Target, a DUF2442 domain-containing protein from the FCB group (possibly one domain of it): MPKVSIQLPPFDTDDKIEITVVVNGKQRKYDYRMELFDWEAYAHPQEKRAECLRRIVEGYDNEWSLVQIGEASDSEISILFERRSN

Starting design, a 94-residue minibinder: GEERLQKQMLKILRPLAGSKAESILNLLVRSVKKSKSLDEAKDNVKLPAFYLEQLLKRAGLGDDPEAKKGHKRFVDIGNEYAEAVMAEKARLSQ

Co-folded model of the target and the binder:
């Protein structure tokens, strides 16, 4: 399958990203949501980062699934979610 | 050394995570190299381990025995990588 890379425009956590792919007149839409989680704001006392991340993701809206961890820094982690296609 | 362990991890990751294999490995490498102790480094291996776990669940492989074996192997080698990185840091900071 050929690979296409798209550079996304600047956006924030209130933005939703929709990608439409058209092949021979048939289209498919993909919905993405980028979430930014501040470790200090979300971590419980004595919770390690992996435990915090699991709790955040497993408690997130079931309609969405994690497809990528973007940047992970000392202060925050960005997570790209995609809407499940039921 | 460290490079050999990275290649081993990537070899395990590619069949499990497809196009995300390098992203998972890069997360592991950066997280381990930022660590200040072996305990912290091993905790940080769990971040890319969870990332892989989620991709496997998304692919319908969360309960697949072979995927679970690959995940465990990735974690085991990730811990070996953490040990190697932290040992080298200790030698350089004598």
């Amino acid at each position: 399958m050929p690979k296409v890379s798209i550079q996304l425009p600047p956006f924030d956590t209130d933005d939703k990203i929709e990608i439409t792919v058209v092949v021979n007149g048939k289209q498919r839409k993909y919905d993405y949501r980028m979430e930014l989680f501040d470790w200090e704001a979300y971590a419980h006392p004595q919770e390690k980062r992996a435990e915090c991340l699991r709790r955040i993701v497993e408690g997130y809206d079931n309609e969405w699934s994690l497809v990528q961890i973007g940047e992970a820094s000392d202060s925050e982690i960005s997570i790209l979610f995609e809407r499940r296609s039921n | 050394g460290e490079e050999r362990l990275q290649k081993q991890m990537l070899k395990i990751l590619r069949p499990l995570a497809g196009s995300k294999a390098e992203s998972i490995l890069n997360l592991l490498v950066r997280s381990v190299k930022k660590s200040k102790s072996l305990d912290e480094a091993k905790d940080n291996v769990k971040l890319p381990a969870f990332y892989l776990e989620q991709l496997l669940k998304r692919a319908g492989l969360g309960d697949d025995p072979e995927a679970k074996k690959g995940h465990k192997r990735f974690v085991d080698i990730g811990n070996e990588y953490a040990e190697a990185v932290m040992a080298e840091k200790a030698r350089l900071s004598q």

The site combined a helical stretch of the target, including Ala50, Leu53, Arg54 and Val57, with a strand running from Ser65 to Ile69 and the neighboring loops. The binder's third helix lay across this partly hydrophobic surface, with Leu47, Phe50 and Tyr51 in the middle and charged residues on the flanks. Its second helix contributed Lys20 and Leu27.

All structures and outcomes here were computed, and none was measured in a laboratory. Each mutant was made from, and compared with, the best design so far, called the template. Changes always refer to the binder.

## Mutant 1: K89A

K89A was predicted to be beneficial. Position 89 lay in the binder's fourth helix, and neither lysine nor alanine made a lasting contact with the target. Alanine suits helices and may have steadied the fold, but the contacts did not explain the gain. This mutant became the template.

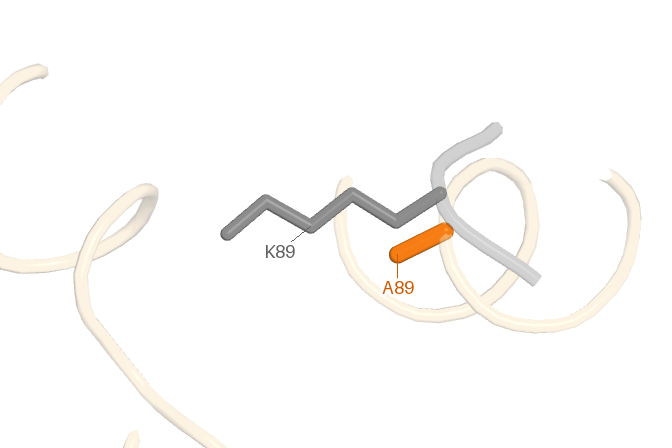
K89A, with no target residue near enough to draw; in the close-ups, old side chains are gray, new ones orange and target residues blue. Each close-up shows one of several predicted models, with close polar atoms joined by dashes; the text follows the consensus of the predictions, so the two can differ.

## Mutant 2: F50W+E53V

F50W+E53V was computed to be strongly unfavorable. In the template, Phe50 rested against the target's Leu53, Arg54 and Val57, while Glu53 formed a salt bridge with Arg54 and lay near the like-charged Glu58. The mutant could not be placed reliably on the target. A bulkier ring, the loss of the acid, or both could have been responsible.

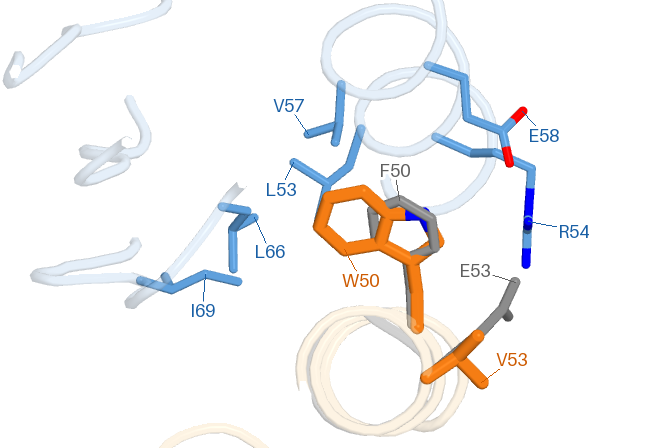
F50W+E53V laid onto the template's pose, near target Leu53, Arg54, Val57 and Glu58.

## Mutant 3: K20Q

K20Q was predicted to be highly deleterious. Lys20, in the second helix, had donated a hydrogen bond to the backbone of target Val67 in the template. With glutamine, no dependable binding arrangement emerged. Glutamine can also donate hydrogen bonds, so lysine's longer reach or positive charge may have mattered.

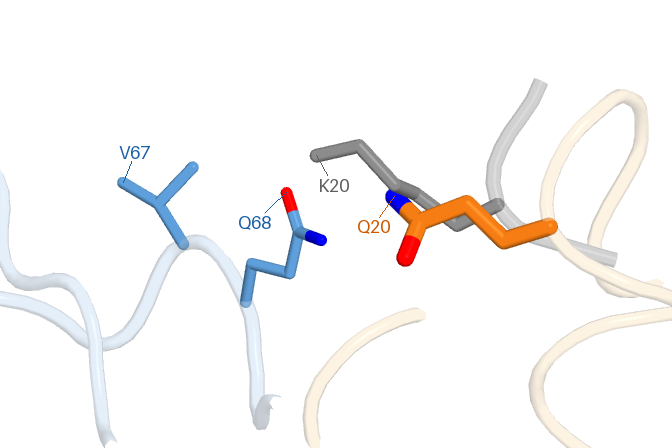
K20Q beside target Val67 and Gln68.

## Mutant 4: K20R+L27I

The pair K20R+L27I was computed to be unfavorable. Arg20 kept the bond to the target's Val67 backbone, and Ile27 touched target Ile69 as leucine had. The losses came elsewhere: binder Leu47 left Arg49 and Ala50, and binder Leu55 left Val67. Even conservative changes can apparently shift how a neighboring helix sits, though neither could be singled out.

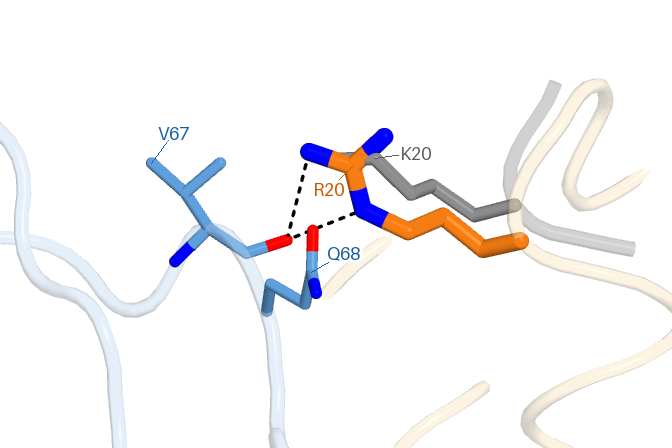
The K20R change beside target Val67 and Gln68.

## Mutant 5: Y51Q

For Y51Q, the prediction was strongly deleterious. Tyr51 had covered Leu66, Gln68 and Ile69 of the target strand and hydrogen-bonded to the Ile69 backbone. Glutamine preserved that bond but lost Leu66. Binder Leu47 also parted from Arg49 and Leu53, and Leu55 from Val67. The hydrogen bond was evidently not enough, and the ring's shape probably helped seat the whole helix.

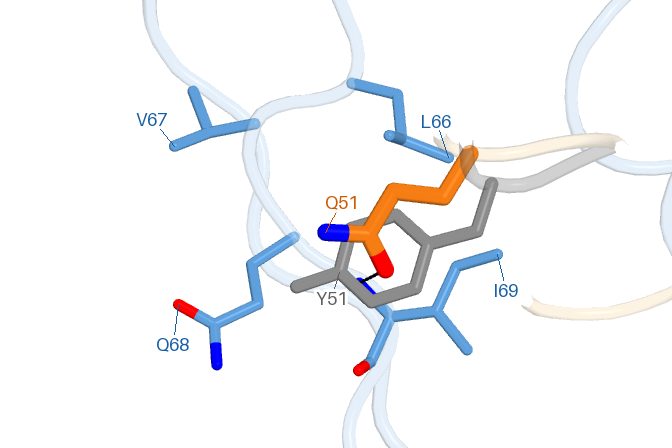
Y51Q against the target strand from Leu66 to Ile69.

## Mutant 6: D43I

D43I was computed to be very unfavorable. Asp43, in the third helix, had lain against the target's loop residue Lys48 and formed a salt bridge with it. The isoleucine mutant had no trustworthy docked structure, suggesting that a branched hydrophobic group was a poor substitute for a small polar one at this edge.

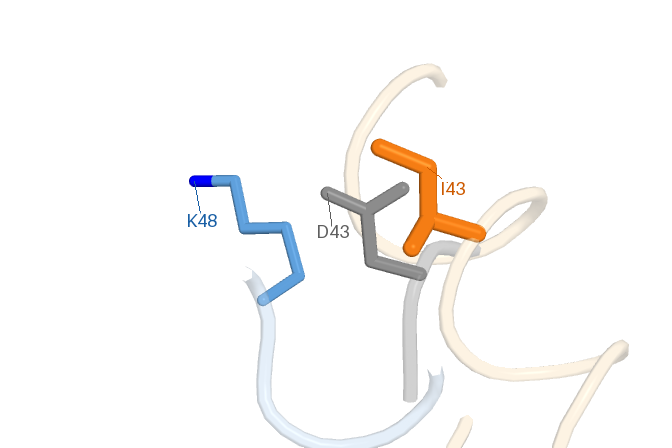
D43I next to target Lys48.

## Mutant 7: K46I+F50Y

Together, K46I+F50Y were predicted to be strongly deleterious. Lys46 had leaned on target Ala50, and Phe50 on Leu53, Arg54 and Val57. The mutant's position on the target was too uncertain to read new contacts. Isoleucine branches close to the backbone and tyrosine adds a polar hydroxyl, and either might have disturbed the fit.

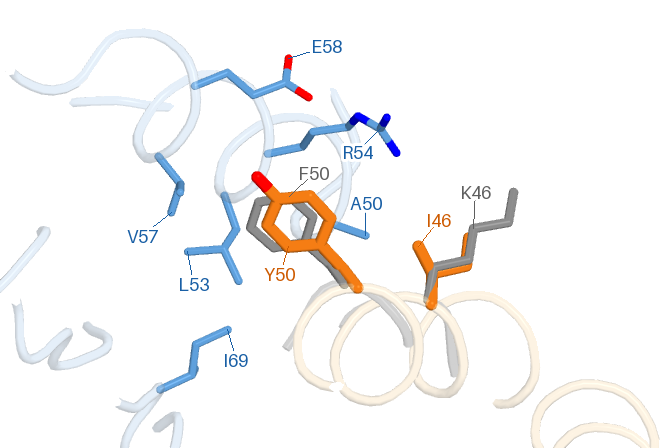
K46I+F50Y facing target Ala50, Leu53, Arg54 and Val57.

## Mutant 8: K46Q+L47M

K46Q+L47M was predicted to be neutral. Gln46 only grazed target Ala50, where lysine had made fuller contact. The longer, more flexible Met47 kept leucine's partners, Arg49, Ala50 and Leu53, and also reached Trp39. A gain and a loss may have canceled, or both may have mattered little. The template was kept.

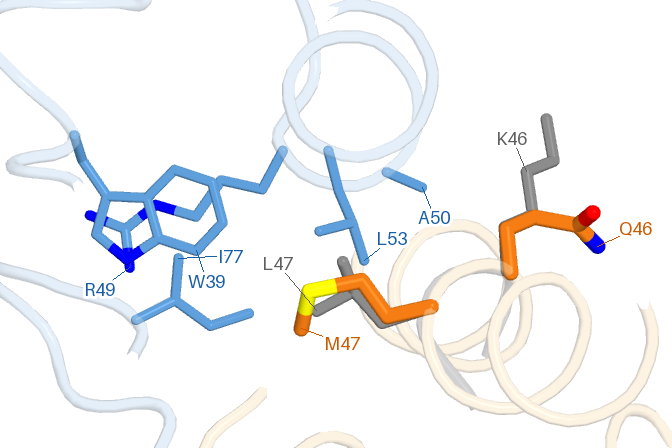
K46Q+L47M among target Trp39, Arg49, Ala50 and Leu53.

## Mutant 9: P15K+D64S

The computed effect of P15K+D64S was neutral. Position 15, in the first helix, and position 64, in a loop, made no persistent target contact before or after. The changes raised the binder's net charge without altering the outcome, and were not carried forward.

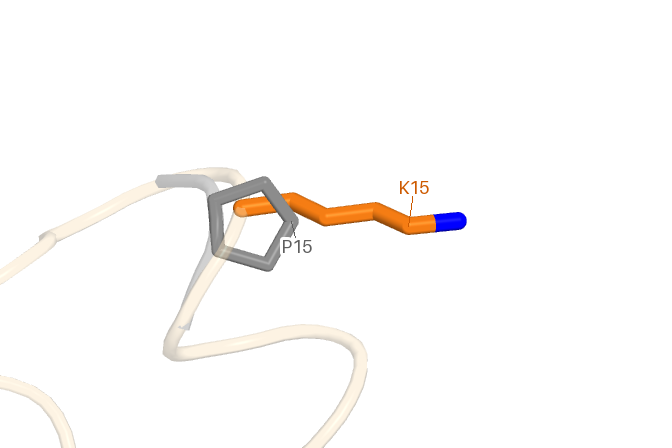
The P15K change, with no target residue near enough to draw.

## Mutant 10: L47M+Q54N

L47M+Q54N was predicted to be neutral. Met47 again added target Trp39 to its neighbors. Binder Gln54 had lain against Val57 and Leu66, which the shorter asparagine scarcely reached. As in mutant 8, methionine's extra reach came with a weakened contact nearby, and the template stayed.

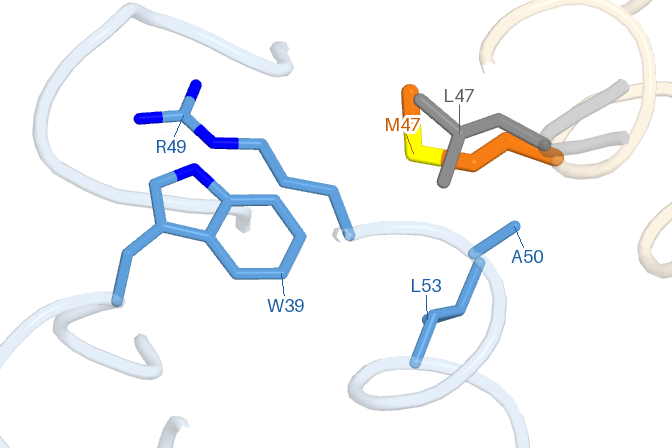
The L47M change among target Trp39, Arg49, Ala50 and Leu53.

## Mutant 11: L47M+P48V

L47M+P48V was computed to be favorable. Met47 now touched target Ala72 as well as Trp39, Arg49, Ala50 and Leu53. Position 48 had no stable target contact as either proline or valine. In the second helix, Leu27 and Lys34 gained contact with the target's loop residue Glu71, Lys34 through a salt bridge. Meanwhile, Asp43 lost its contact and salt bridge with Lys48, and Tyr51 lost its bond to the Ile69 backbone.

Proline cannot donate a backbone hydrogen bond and often bends a helix, so replacing it may have let the binder settle differently. Methionine had brought no net gain in its earlier pairings, but P48V was never tried alone, so the credit belonged to the pair. Both changes entered the template.

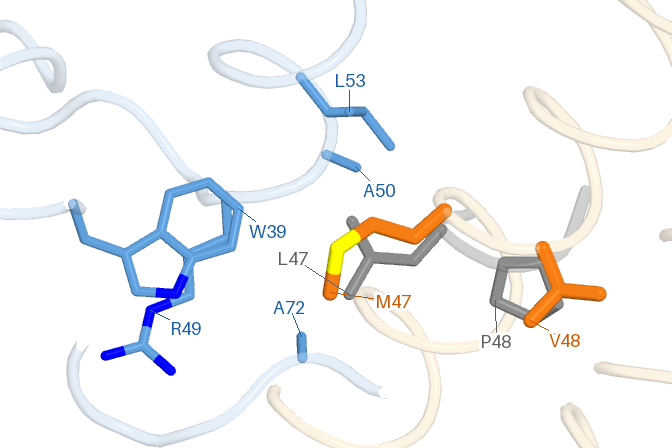
L47M+P48V near target Trp39, Arg49, Ala50, Leu53 and Ala72.

## Mutant 12: L27E

L27E was predicted to be deleterious. Leu27 had nestled against target Ile69 and Glu71, whereas glutamate lost Ile69 and only brushed Glu71. Binder Lys20 lost its bond to the Val67 backbone, and Lys34 lost its close contact with Glu71 and a bond to the Ala72 backbone. New contacts from Lys46 to Ala50 and Tyr51 to Gln68 did not compensate. An acid probably suited neither the hydrophobic Ile69 nor the acidic Glu71.

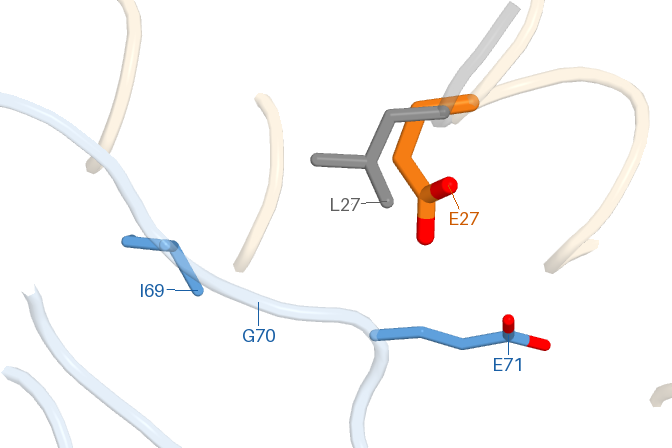
L27E beside target Ile69, Gly70 and Glu71.

## Mutant 13: L27E+F50Y

L27E+F50Y was computed to be strongly unfavorable. Glu27 gave up leucine's packing and sat near the like charge of target Glu71. Binder Arg30 came to touch Glu71, but Lys34 lost its salt bridge there, and Met47 left Ala72. Tyr50 kept phenylalanine's contacts and added a hydrogen bond to target Glu58.

Because the pair fared worse than L27E alone, tyrosine appeared to add a cost of its own. An extra hydrogen bond need not help, since both partners must give up water to form it.

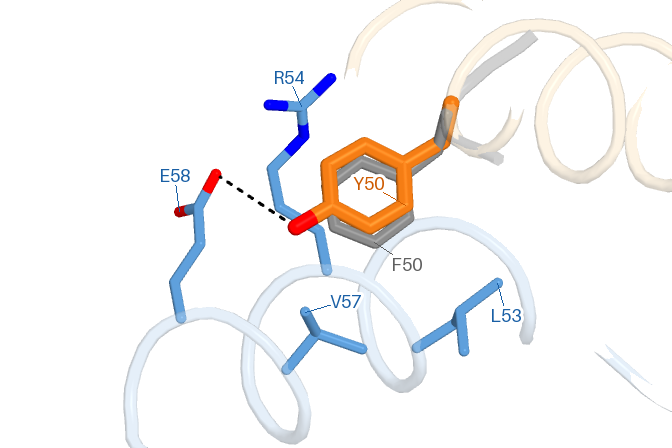
The F50Y change against target Leu53, Arg54, Val57 and Glu58.

## Mutant 14: F50H+Q54L

The prediction for F50H+Q54L was highly deleterious. Phe50 had covered the target's Leu53, Arg54 and Val57, and Gln54 had touched Leu66. No convincing complex was obtained for the mutant. The smaller, more polar histidine may have covered that patch poorly, although leucine's share of the loss was unknown.

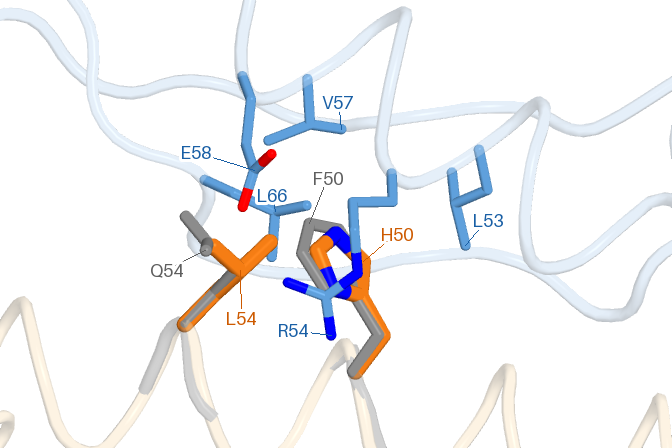
F50H+Q54L laid onto the template's pose, near target Leu53, Arg54, Val57 and Leu66.

## Mutant 15: F50K

F50K was computed to be very unfavorable. Without the ring against target Leu53, Arg54 and Val57, the binder found no well-defined placement. This single change showed directly that position 50 was sensitive. Lysine likely offered too little flat hydrophobic surface, and its charge may have been repelled by Arg54.

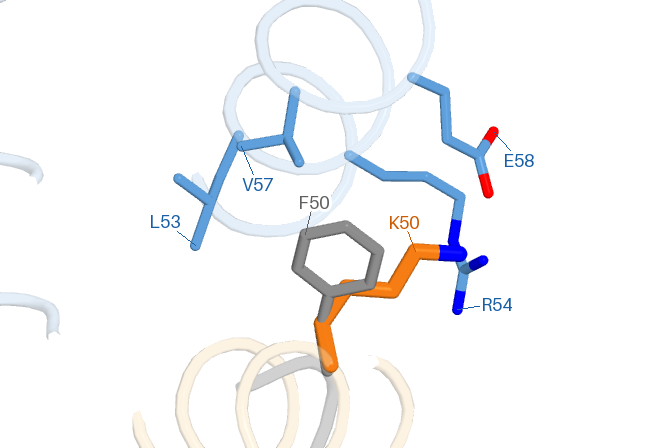
F50K laid onto the template's pose, near target Leu53, Arg54, Val57 and Glu58.

## Mutant 16: K46M+E80A

K46M+E80A was predicted to be beneficial. Position 46 only skimmed target Ala50 before and after, and position 80, in the fourth helix, had no sustained target contact. Binder Asp43 regained contact with Lys48, while Tyr51 lost a hydrogen bond to the Val67 backbone. These shifts did not clearly explain the gain. Removing a positive charge near the target's Lys48 and Arg49 may have helped, as may alanine's preference for helices. Both changes were carried into the template.

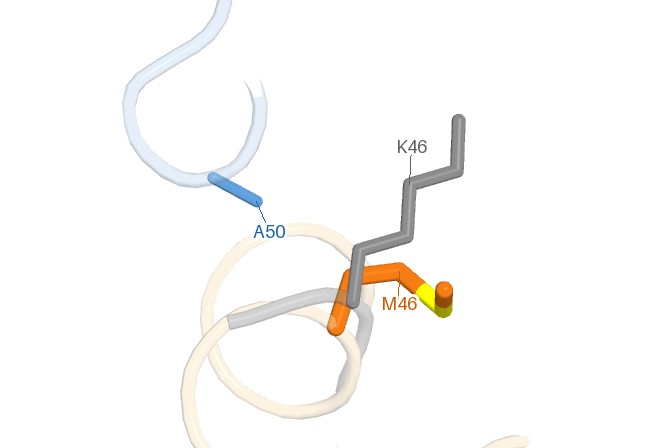
The K46M change beside target Ala50.

## Mutant 17: F50W+Y51W

F50W+Y51W was computed to be strongly unfavorable. Both tryptophans kept the earlier packing partners, while Trp50 also reached target Leu66 and Trp51 bonded to the Val67 backbone. Binder Arg58 gained a bond to the Leu66 backbone. However, Met47 lost Trp39, and binder Glu53 moved away from both its salt bridge partner Arg54 and the like-charged Glu58. The larger rings may have pushed the helix out of its seat, so added local contact did not mean a better fit.

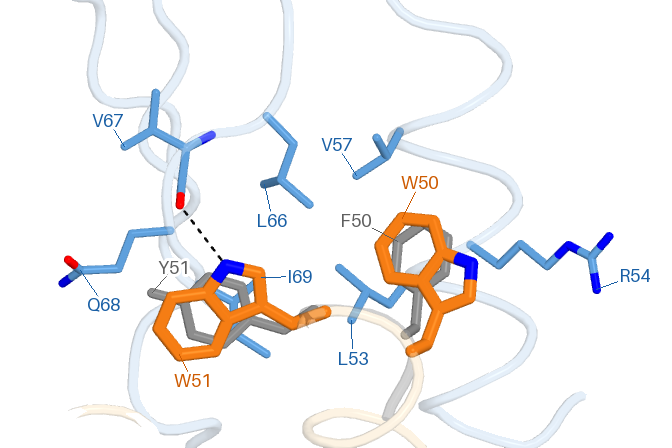
F50W+Y51W against target Leu53, Arg54, Val57 and the strand from Leu66 to Ile69.

## The resulting design

The best design was mutant 16, carrying K46M+L47M+P48V+E80A+K89A. It was computed to be far more favorable than the start, and its interface was predicted with confidence.

Final sequence: GEERLQKQMLKILRPLAGSKAESILNLLVRSVKKSKSLDEAKDNVMMVAFYLEQLLKRAGLGDDPEAKKGHKRFVDIGNAYAEAVMAEAARLSQ

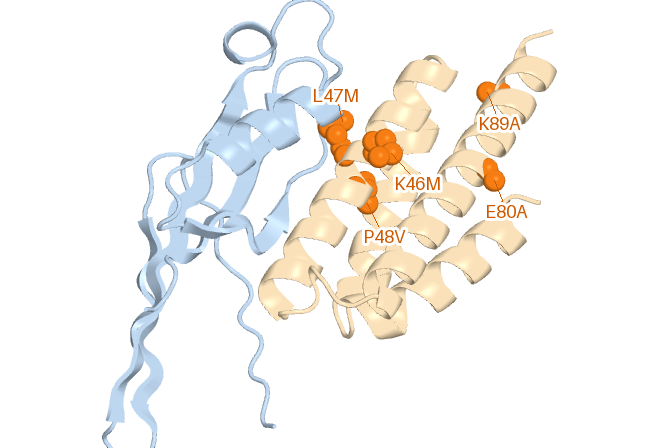
The final complex, with the target pale blue, the binder pale orange and the side chains that differ from the start as orange spheres.

The predictions favored a hydrophobic center on the binder's third helix. Phe50 covered the target's Leu53, Arg54 and Val57, Tyr51 lay along Leu66 to Ile69, and Leu55 met Val67. Every mutant that replaced either aromatic residue fared much worse, although most carried another change too. Flexible Met47 reached Trp39 and Ala72, and was favored when paired with valine in place of Pro48.

Around this center, the predictions favored Lys20 at the target's Val67 backbone, hydrophobic Leu27 against Ile69, and small, polar Asp43. In the final model, Asp43 bonded to the Arg49 and Ala50 backbone, with no salt bridge to Lys48. Complementary charges completed the rim: binder Arg30 and Lys34 paired with target Glu71, Glu53 with Arg54, and Arg58 with Glu82, though none of these pairs was tested alone.

The predictions argued against an acid at binder position 27, a neutral amide at 20, a branched hydrophobe at 43, and larger or more polar replacements at 50 and 51. They favored preserving the fit of those central rings, with room for improvement at their margins and in helix positions that did not touch the target.